The target is a putative membrane-bound nitrate reductase from Actinomycetes.

Target sequence: MLEDRSMRELLGPVAAVALIAQLNPDLPAPRIEFAPIHHDNGEYSAGVRLLMYKPEDGVYERWAHLIGSSDPDSHTDPTPTPQGNLCRRTYGDYADIPVEAVAYVPRAVAQVPPAANHWALALKEPAA

Starting minibinder sequence: GLSPEELEERAEEAMKKFSPEEQELHKSNPNFREKFLKVLAKYADTGTSLAEILLEVLLQMEEEERKKQ

Computed backbone of the complex, before any changes:
């Protein structure tokens, strides 16, 4: 009858989101999930997951800095998603509440030779 | 209860949980520290999270600012 997760355990995470909003009113709002967040020791605790789909330049880094992450790409998956996006990921804390920040950013890989014009395309590969 | 020195020590440790930019913002507001110490003393050892304490502080400061207008 002592359940591991209850609405009371959400008070900290909810307060952390409210606090961030109060102090950073102009920061673009991500999708926010309240979820168990992974720790380096393999345990999970109630926290906040921030999901950013194609955020504007600098927004993901701002979130990473806000939560005290030392490396915004500490858990970035090098394999693109099926849609061709890079999944950037990092972990931190805000007011002692664990936070996971995730951003799906376009990974435009310039491996397709760029075309100069139609006759040049027949004679050479596009520049990177 | 905690002594004033113990409360200040806890407050300093807690402020390290913010980003450096937010720490600087809070240091530049002289009313924040006083309010934070009072709220921390009220909720110390009650199981109340730091995030909840800080939100209460900001709400109280907002209310005081409104009354000045």
């Amino acid at each position: 009858m002592l359940e591991d997760r209850s609405m009371r355990e959400l008070l900290g995470p909810v307060a952390a989101v409210a606090l961030i909003a109060q102090l950073n009113p102009d920061l673009p709002a991500p999708r926010i999930e309240f979820a168990p967040i992974h720790h380096d020791n393999g345990e999970y605790s109630a926290g906040v997951r921030l999901l950013m789909y194609k955020p504007e330049d600098g927004v993901y880094e701002r979130w990473a800095h806000l939560i005290g992450s030392s490396d915004p790409d500490s858990h970035t998956d090098p394999t693109p998603t099926p849609q061709g996006n890079l999944c950037r990921r990092t972990y931190g804390d805000y007011a002692d509440i664990p936070v996971e920040a995730v951003a799906y950013v376009p990974r435009a890989v310039a491996q397709v030779p760029p075309a100069a014009n139609h006759w040049a395309l027949a004679l050479k590969e596009p520049a990177a | 209860g905690l002594s004033p020195e113990e409360l200040e020590e806890r407050a300093e440790e807690a402020m390290k949980k913010f980003s450096p930019e937010e720490q600087e913002l809070h240091k530049s507001n002289p009313n924040f520290r006083e309010k934070f110490l009072k709220v921390l003393a009220k909720y110390a050892d009650t199981g109340t999270s730091l995030a909840e304490i800080l939100l209460e502080v900001l709400l109280q400061m907002e209310e005081e600012e409104r009354k000045k207008q």

The structures and binding effects described here are all computed estimates that experiments would have to confirm.

If glycine in place of the binder's Glu21 is tested, it is predicted to come out ahead of the starting design. Glu21, in helix 2, only grazes the target's His65. With glycine the binder shifts, and the backbone at this position hydrogen bonds to target Leu66 and Tyr94. Binder Ser19 and Glu22 also gain hydrogen bonds, though Lys17 loses its salt bridge to target Asp96. Removing the side chain probably allows a closer approach. This variant becomes the parent, the design on which further mutations are made.

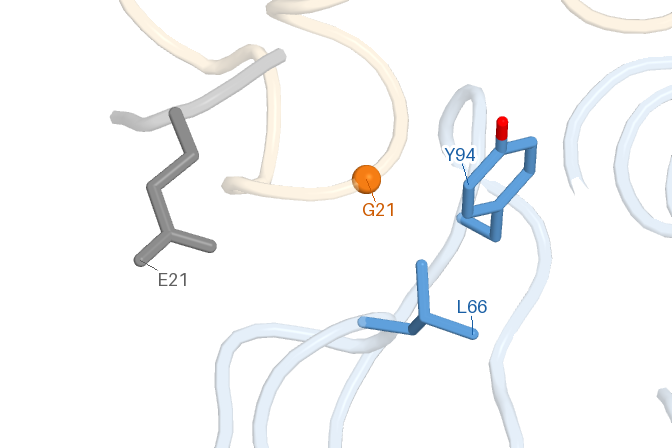
Glycine in place of Glu21 near target Leu66 and Tyr94, with the old binder laid onto the new pose, the old side chain gray, the new residue orange and target residues blue. In every panel, a dashed line is a polar contact in that particular model; the text goes by what most predictions agree on, which may be fewer bonds.

The predicted effect of phenylalanine in place of Leu25, judged against the parent, is a reduction in binding. Either side chain rests on target Leu23 from helix 2, but the variant loses the backbone hydrogen bonds of binder Gly21. The larger ring may nudge the helix out of position, and Leu25 stays.

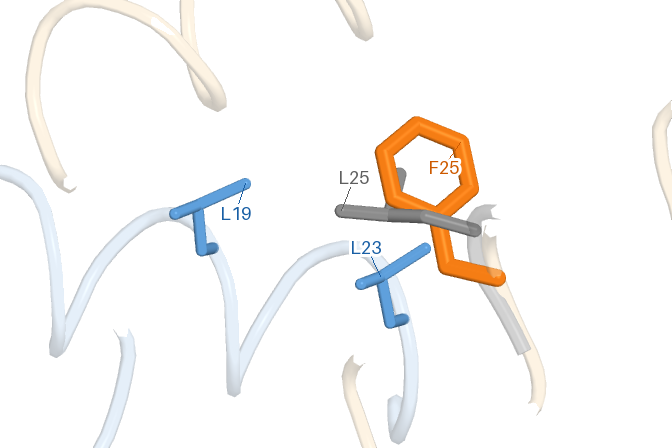
Phenylalanine in place of Leu25, beside target Leu19 and Leu23.

If leucine in place of Glu22 and tryptophan in place of Glu52 are engineered into the parent, the target is expected to find it a far looser partner. In the parent, Glu22 lies against target Tyr94 and Ala95, while Glu52, in helix 4, touches target Leu11 and forms a salt bridge with target Arg8. The variant cannot be placed reliably, so neither mutation can be singled out, and both are dropped.

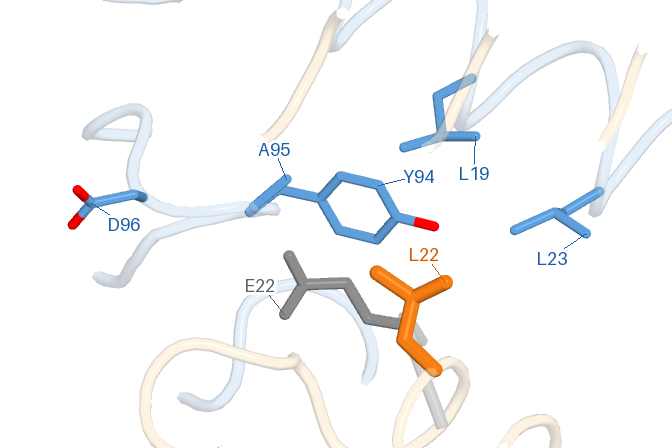
Leucine in place of Glu22, near target Leu23, Tyr94 and Ala95.

The variant with arginine in place of Lys17 and lysine in place of Glu62 is predicted to bind more tightly than the parent. Lys17, in helix 1, has no stable contact, whereas arginine restores the salt bridge to target Asp96, perhaps through its longer reach. In helix 4, Lys62 settles against target Gln22, which the glutamate only brushed. Either change could be responsible, and both are carried forward.

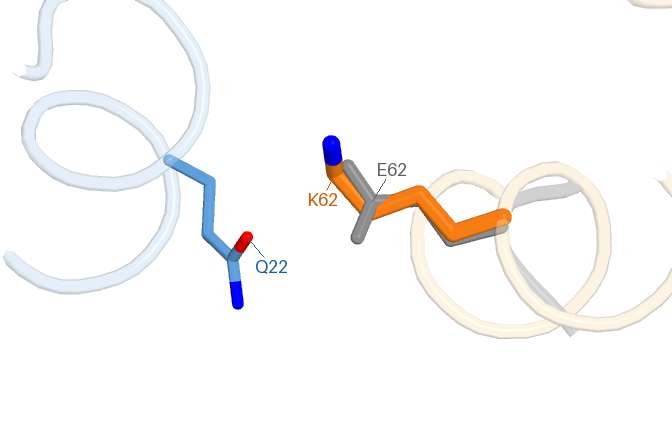
Lysine in place of Glu62, beside target Gln22.

Tested together, phenylalanine in place of Glu22 and lysine in place of Leu25 are expected to fall far behind the parent. The original helix 2 residues cover target Tyr94, Ala95 and Leu23, and no dependable pose emerges for their replacements. A crowding ring or a charge beside the target's leucine could each be to blame. Neither is kept.

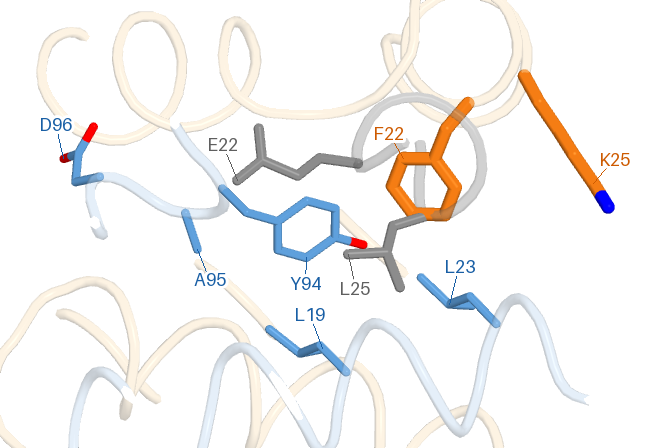
Phenylalanine in place of Glu22 and lysine in place of Leu25, laid onto the parent's pose near target Leu23, Tyr94 and Ala95.

The computed effect of leucine in place of Ser19 is a large loss of binding relative to the parent. This loop serine sits against target Ile67 and hydrogen bonds to the backbone of target Ile67 and Asp93. Leucine is bulkier and has no hydroxyl, which may be why the variant finds no convincing position. Ser19 remains.

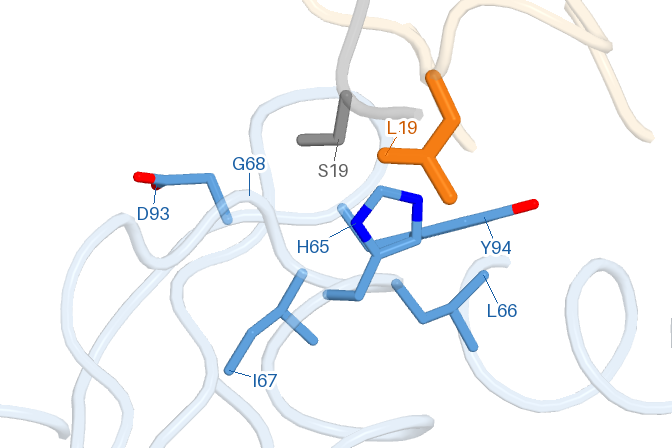
Leucine in place of Ser19, among target Leu66, Ile67, Asp93 and Tyr94.

With leucine in place of Glu22 and valine in place of Leu58, the target is predicted to find the binder a tighter partner than the parent. Leu22 gives up the glutamate's hydrogen bond to target Ala95 but offers target Tyr94 a nonpolar neighbor. In helix 4, Val58 still meets target Leu19 and Leu23, while binder Leu59 takes over the contact with target Gln22. Both mutations join the parent, although Gly21 loses its bond to target Leu66. Since Leu22 is acceptable here, Trp52 becomes the likelier culprit in the earlier pairing, though the parent has also changed since then.

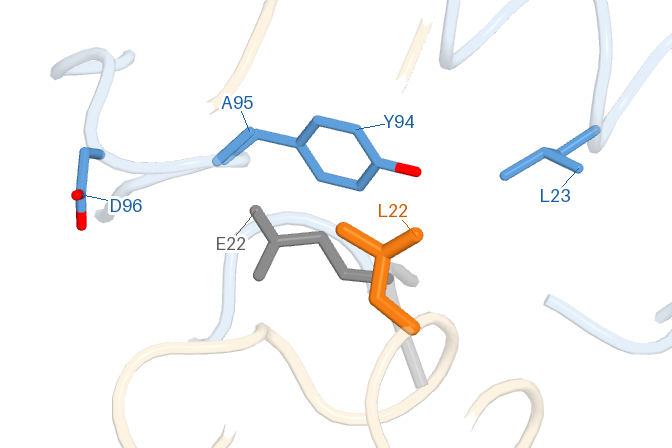
Leucine in place of Glu22, with target Leu23, Tyr94, Ala95 and Asp96.

The variant carrying tyrosine in place of Leu50 is expected to bind more tightly than the parent. Its own contacts do not explain this, since the leucine in helix 4 presses on target Ala95 and Asp96 and the tyrosine only skims them. The benefit may be indirect: binder Phe18 and Leu22 now reach target Ala95, although Arg17 and Ser19 lose some packing. Tyr50 is carried forward.

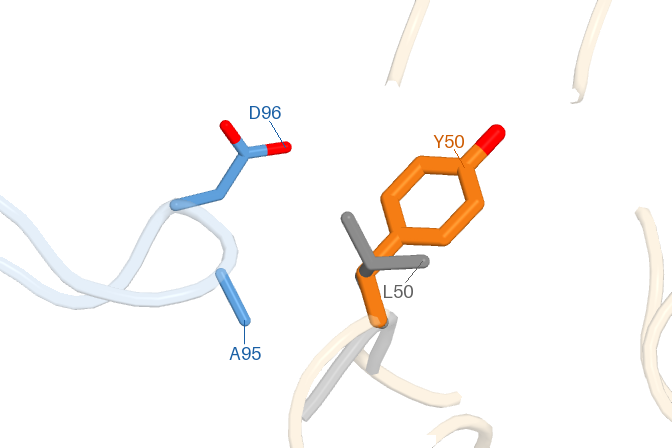
Tyrosine in place of Leu50, near target Ala95 and Asp96.

If isoleucine in place of Leu55 is tested, it is predicted to trail the parent. From helix 4, both residues cover target Ala15, Ala18 and Leu19. Isoleucine also reaches target Gln22, but binder Lys62 loses its hydrogen bond to that residue's backbone. Branching closer to the main chain may fit this surface less well, so an added contact need not be a gain. Leu55 stays.

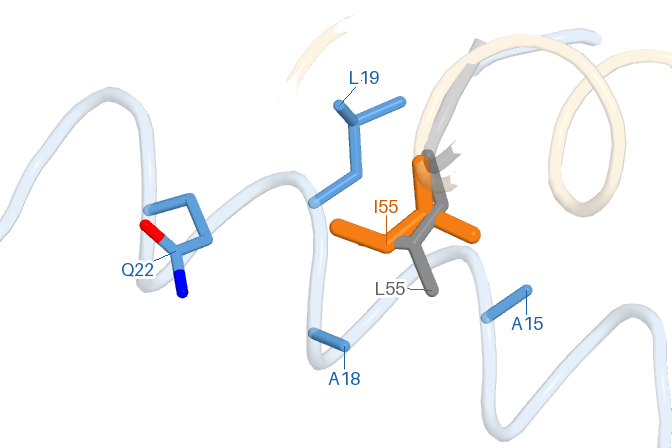
Isoleucine in place of Leu55, facing target Ala15, Ala18, Leu19 and Gln22.

Judged against the parent, the modelled effect of lysine in place of Ser49 and leucine in place of Tyr50 is a large reduction in binding. Lys49, in the loop before helix 4, leans on target Gly12, which serine hardly reaches. Leu50 regains its contacts with target Ala95 and Asp96, while binder Phe18 loses its hold on that alanine. Undoing the tyrosine probably accounts for part of the loss, and the lysine may add to it. Both are discarded.

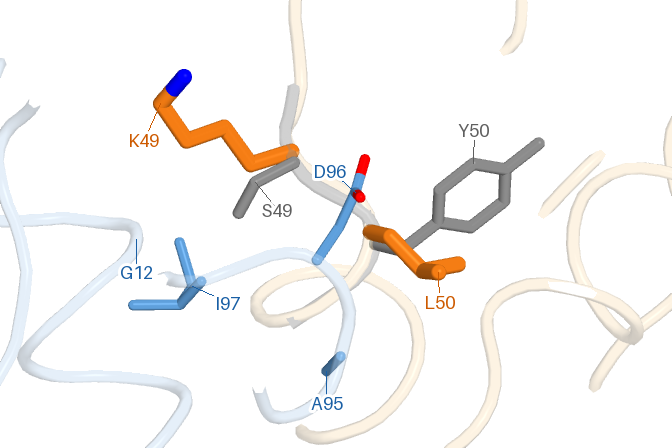
Leucine in place of Tyr50 and lysine in place of Ser49, near target Gly12, Ala95 and Asp96.

If tyrosine in place of Phe18 and glutamate in place of Leu55 are built in, the binder is predicted to be a much looser partner than the parent. The loop residue Phe18 normally touches target Ala95, and Leu55 covers a nonpolar stretch of target helix. Burying a charge there is a plausible cause, but without a trustworthy pose this remains a guess. The parent is unchanged.

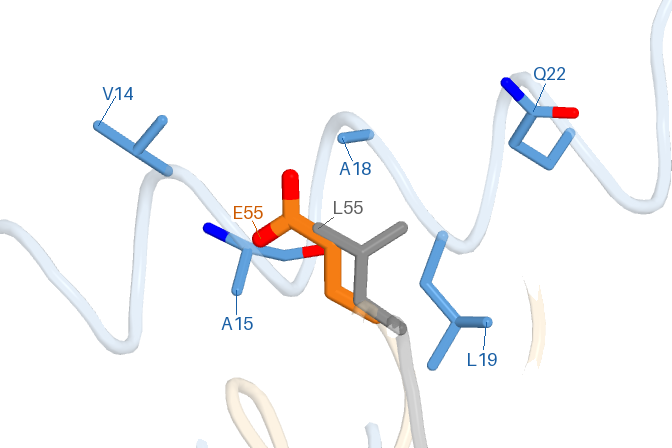
Glutamate in place of Leu55, laid onto the parent's pose by target Ala15, Ala18 and Leu19.

The variant with threonine in place of Leu55 is expected to bind far less tightly than the parent. Threonine hydrogen bonds to the backbone of target Ala15 but gives up leucine's packing across target Ala15, Ala18 and Leu19. The polar bond seems a poor trade for that nonpolar cover, and leucine is retained.

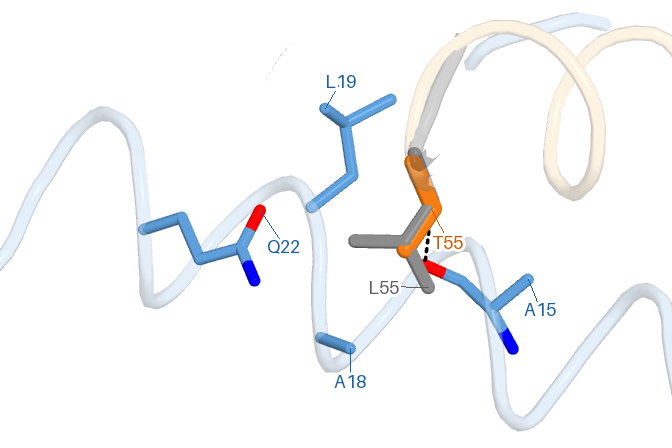
Threonine in place of Leu55, opposite target Ala15, Ala18 and Leu19.

Put to the test, lysine in place of Leu54 is predicted to come out far behind the parent. Leu54, in helix 4, lies against target Leu19, and the variant has no reliable bound arrangement. The likely cost is stripping water from a charged group with nothing to pair it with. The mutation is dropped.

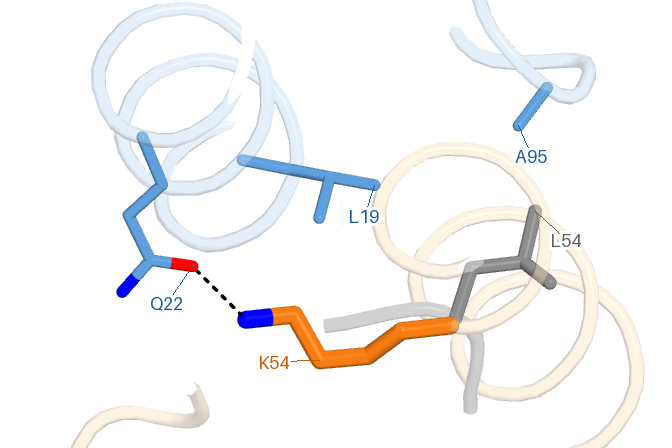
Lysine in place of Leu54, near target Leu19, Gln22 and Ala95.

The predicted effect of tyrosine in place of Ser19 with threonine in place of Leu55 is a steep drop in binding from the parent. Ser19 in this parent hydrogen bonds to the backbone of target Leu66 and touches target Ile67, while the variant's placement is uncertain. Thr55 is already very costly alone, so little can be concluded about the tyrosine. Neither is adopted.

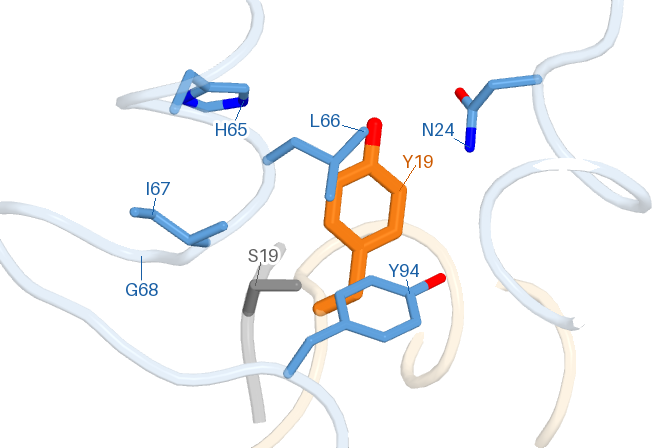
Tyrosine in place of Ser19, laid onto the parent's pose near target His65, Leu66 and Ile67.

Given phenylalanine in place of Tyr50 and isoleucine in place of Leu54, the target is expected to find the binder about as tight a partner as the parent. Phe50 skims target Ala95 and Asp96 as tyrosine does, and Ile54 keeps the contact with target Leu19. Unless opposing effects cancel, neither the hydroxyl at 50 nor the exact branching at 54 seems to matter much. The parent stands.

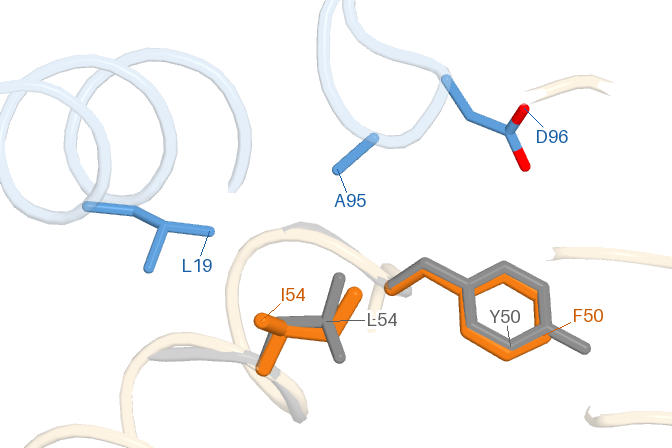
Isoleucine in place of Leu54 and phenylalanine in place of Tyr50, with target Leu19, Ala95 and Asp96.

The variant with tyrosine in place of Phe18 and glutamine in place of Glu52 is predicted to bind less tightly than the parent. Tyr18 stays on target Ala95 and adds packing and a hydrogen bond to target Asp96. Gln52 keeps target Leu11 and Ala15 but loses Gly12. The missing negative charge might matter, since Glu52 pairs with target Arg8 in an earlier parent, but the contacts do not settle the cause. Both mutations are left behind.

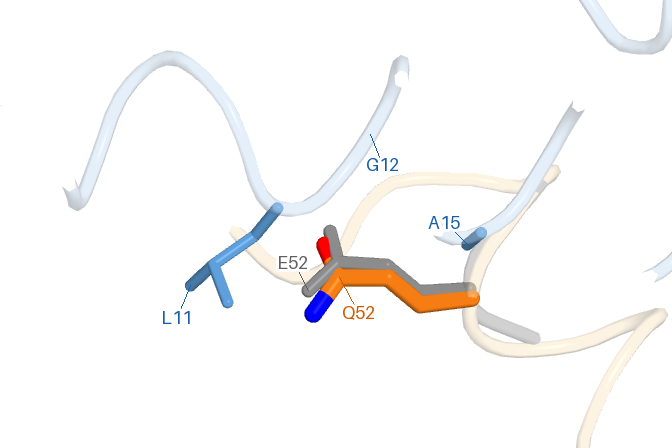
Glutamine in place of Glu52, beside target Leu11, Gly12 and Ala15.

If leucine in place of Ser49 is tested, it is expected to finish behind the parent. Like serine, it only brushes target Gly12, and it adds a glancing contact with target Ile97, while binder Glu52 comes away from target Ala15. As with lysine here, a larger residue may disturb the start of helix 4. Ser49 is kept.

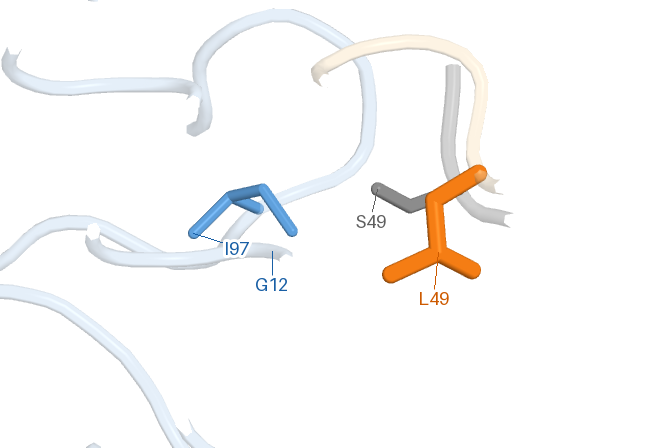
Leucine in place of Ser49, near target Gly12 and Ile97.

The computed effect of glutamate in place of Ala51, judged against the parent, is a large reduction in binding. This helix 4 alanine nestles against target Ala15, Ala16 and Ile97, and no credible pose is found with glutamate. The site probably has too little room or polarity for a long, charged side chain, so alanine stays.

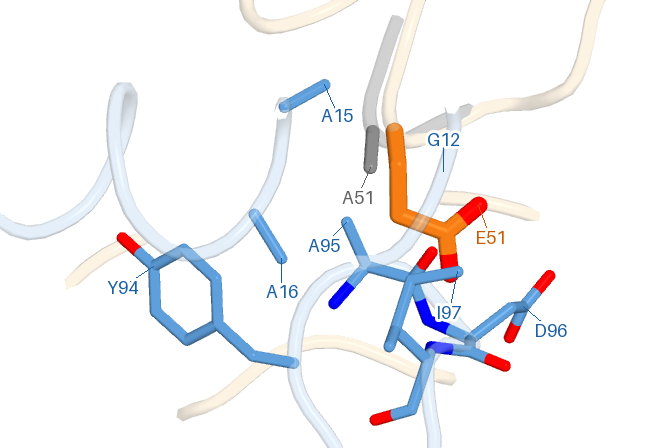
Glutamate in place of Ala51, laid onto the parent's pose among target Ala15, Ala16 and Ile97.

The best design overall is the parent carrying Arg17, Gly21, Leu22, Tyr50, Val58 and Lys62. It is predicted to bind far better than the starting design, and its interface is modelled with confidence.

Final sequence: GLSPEELEERAEEAMKRFSPGLQELHKSNPNFREKFLKVLAKYADTGTSYAEILLEVVLQMKEEERKKQ

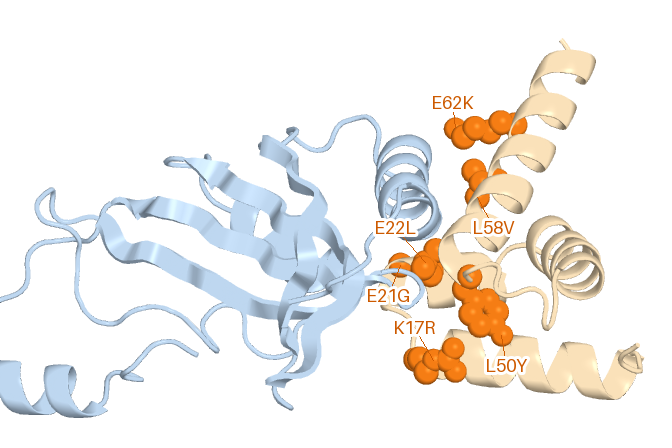
The whole final complex, with the target pale blue, the binder pale orange and the side chains that differ from the start as orange spheres.

The predictions favor a binder that lays nonpolar side chains along the target's helix from Ala15 to Leu23. On the binder, this means a small alanine at 51, leucine or perhaps isoleucine at 54, and leucine at 55 and 25. Valine at 58 and leucine at 22 are favored as a pair, the latter facing target Tyr94 and Ala95. Nearby, the predictions prefer glycine at binder position 21, a serine at 19 that can hydrogen bond to the target's backbone, and an aromatic ring at 50, with Phe18 retained. At the edges, binder Arg17 and Lys62 are favored together, meeting target Asp96 and Gln22 respectively, while Ser49 and Glu52 are best left alone on this evidence.

The changes to avoid, according to these predictions, are charges in the binder's nonpolar face at 51, 54 and probably 55, isoleucine or threonine at 55, and extra bulk at 19, 25 or 49.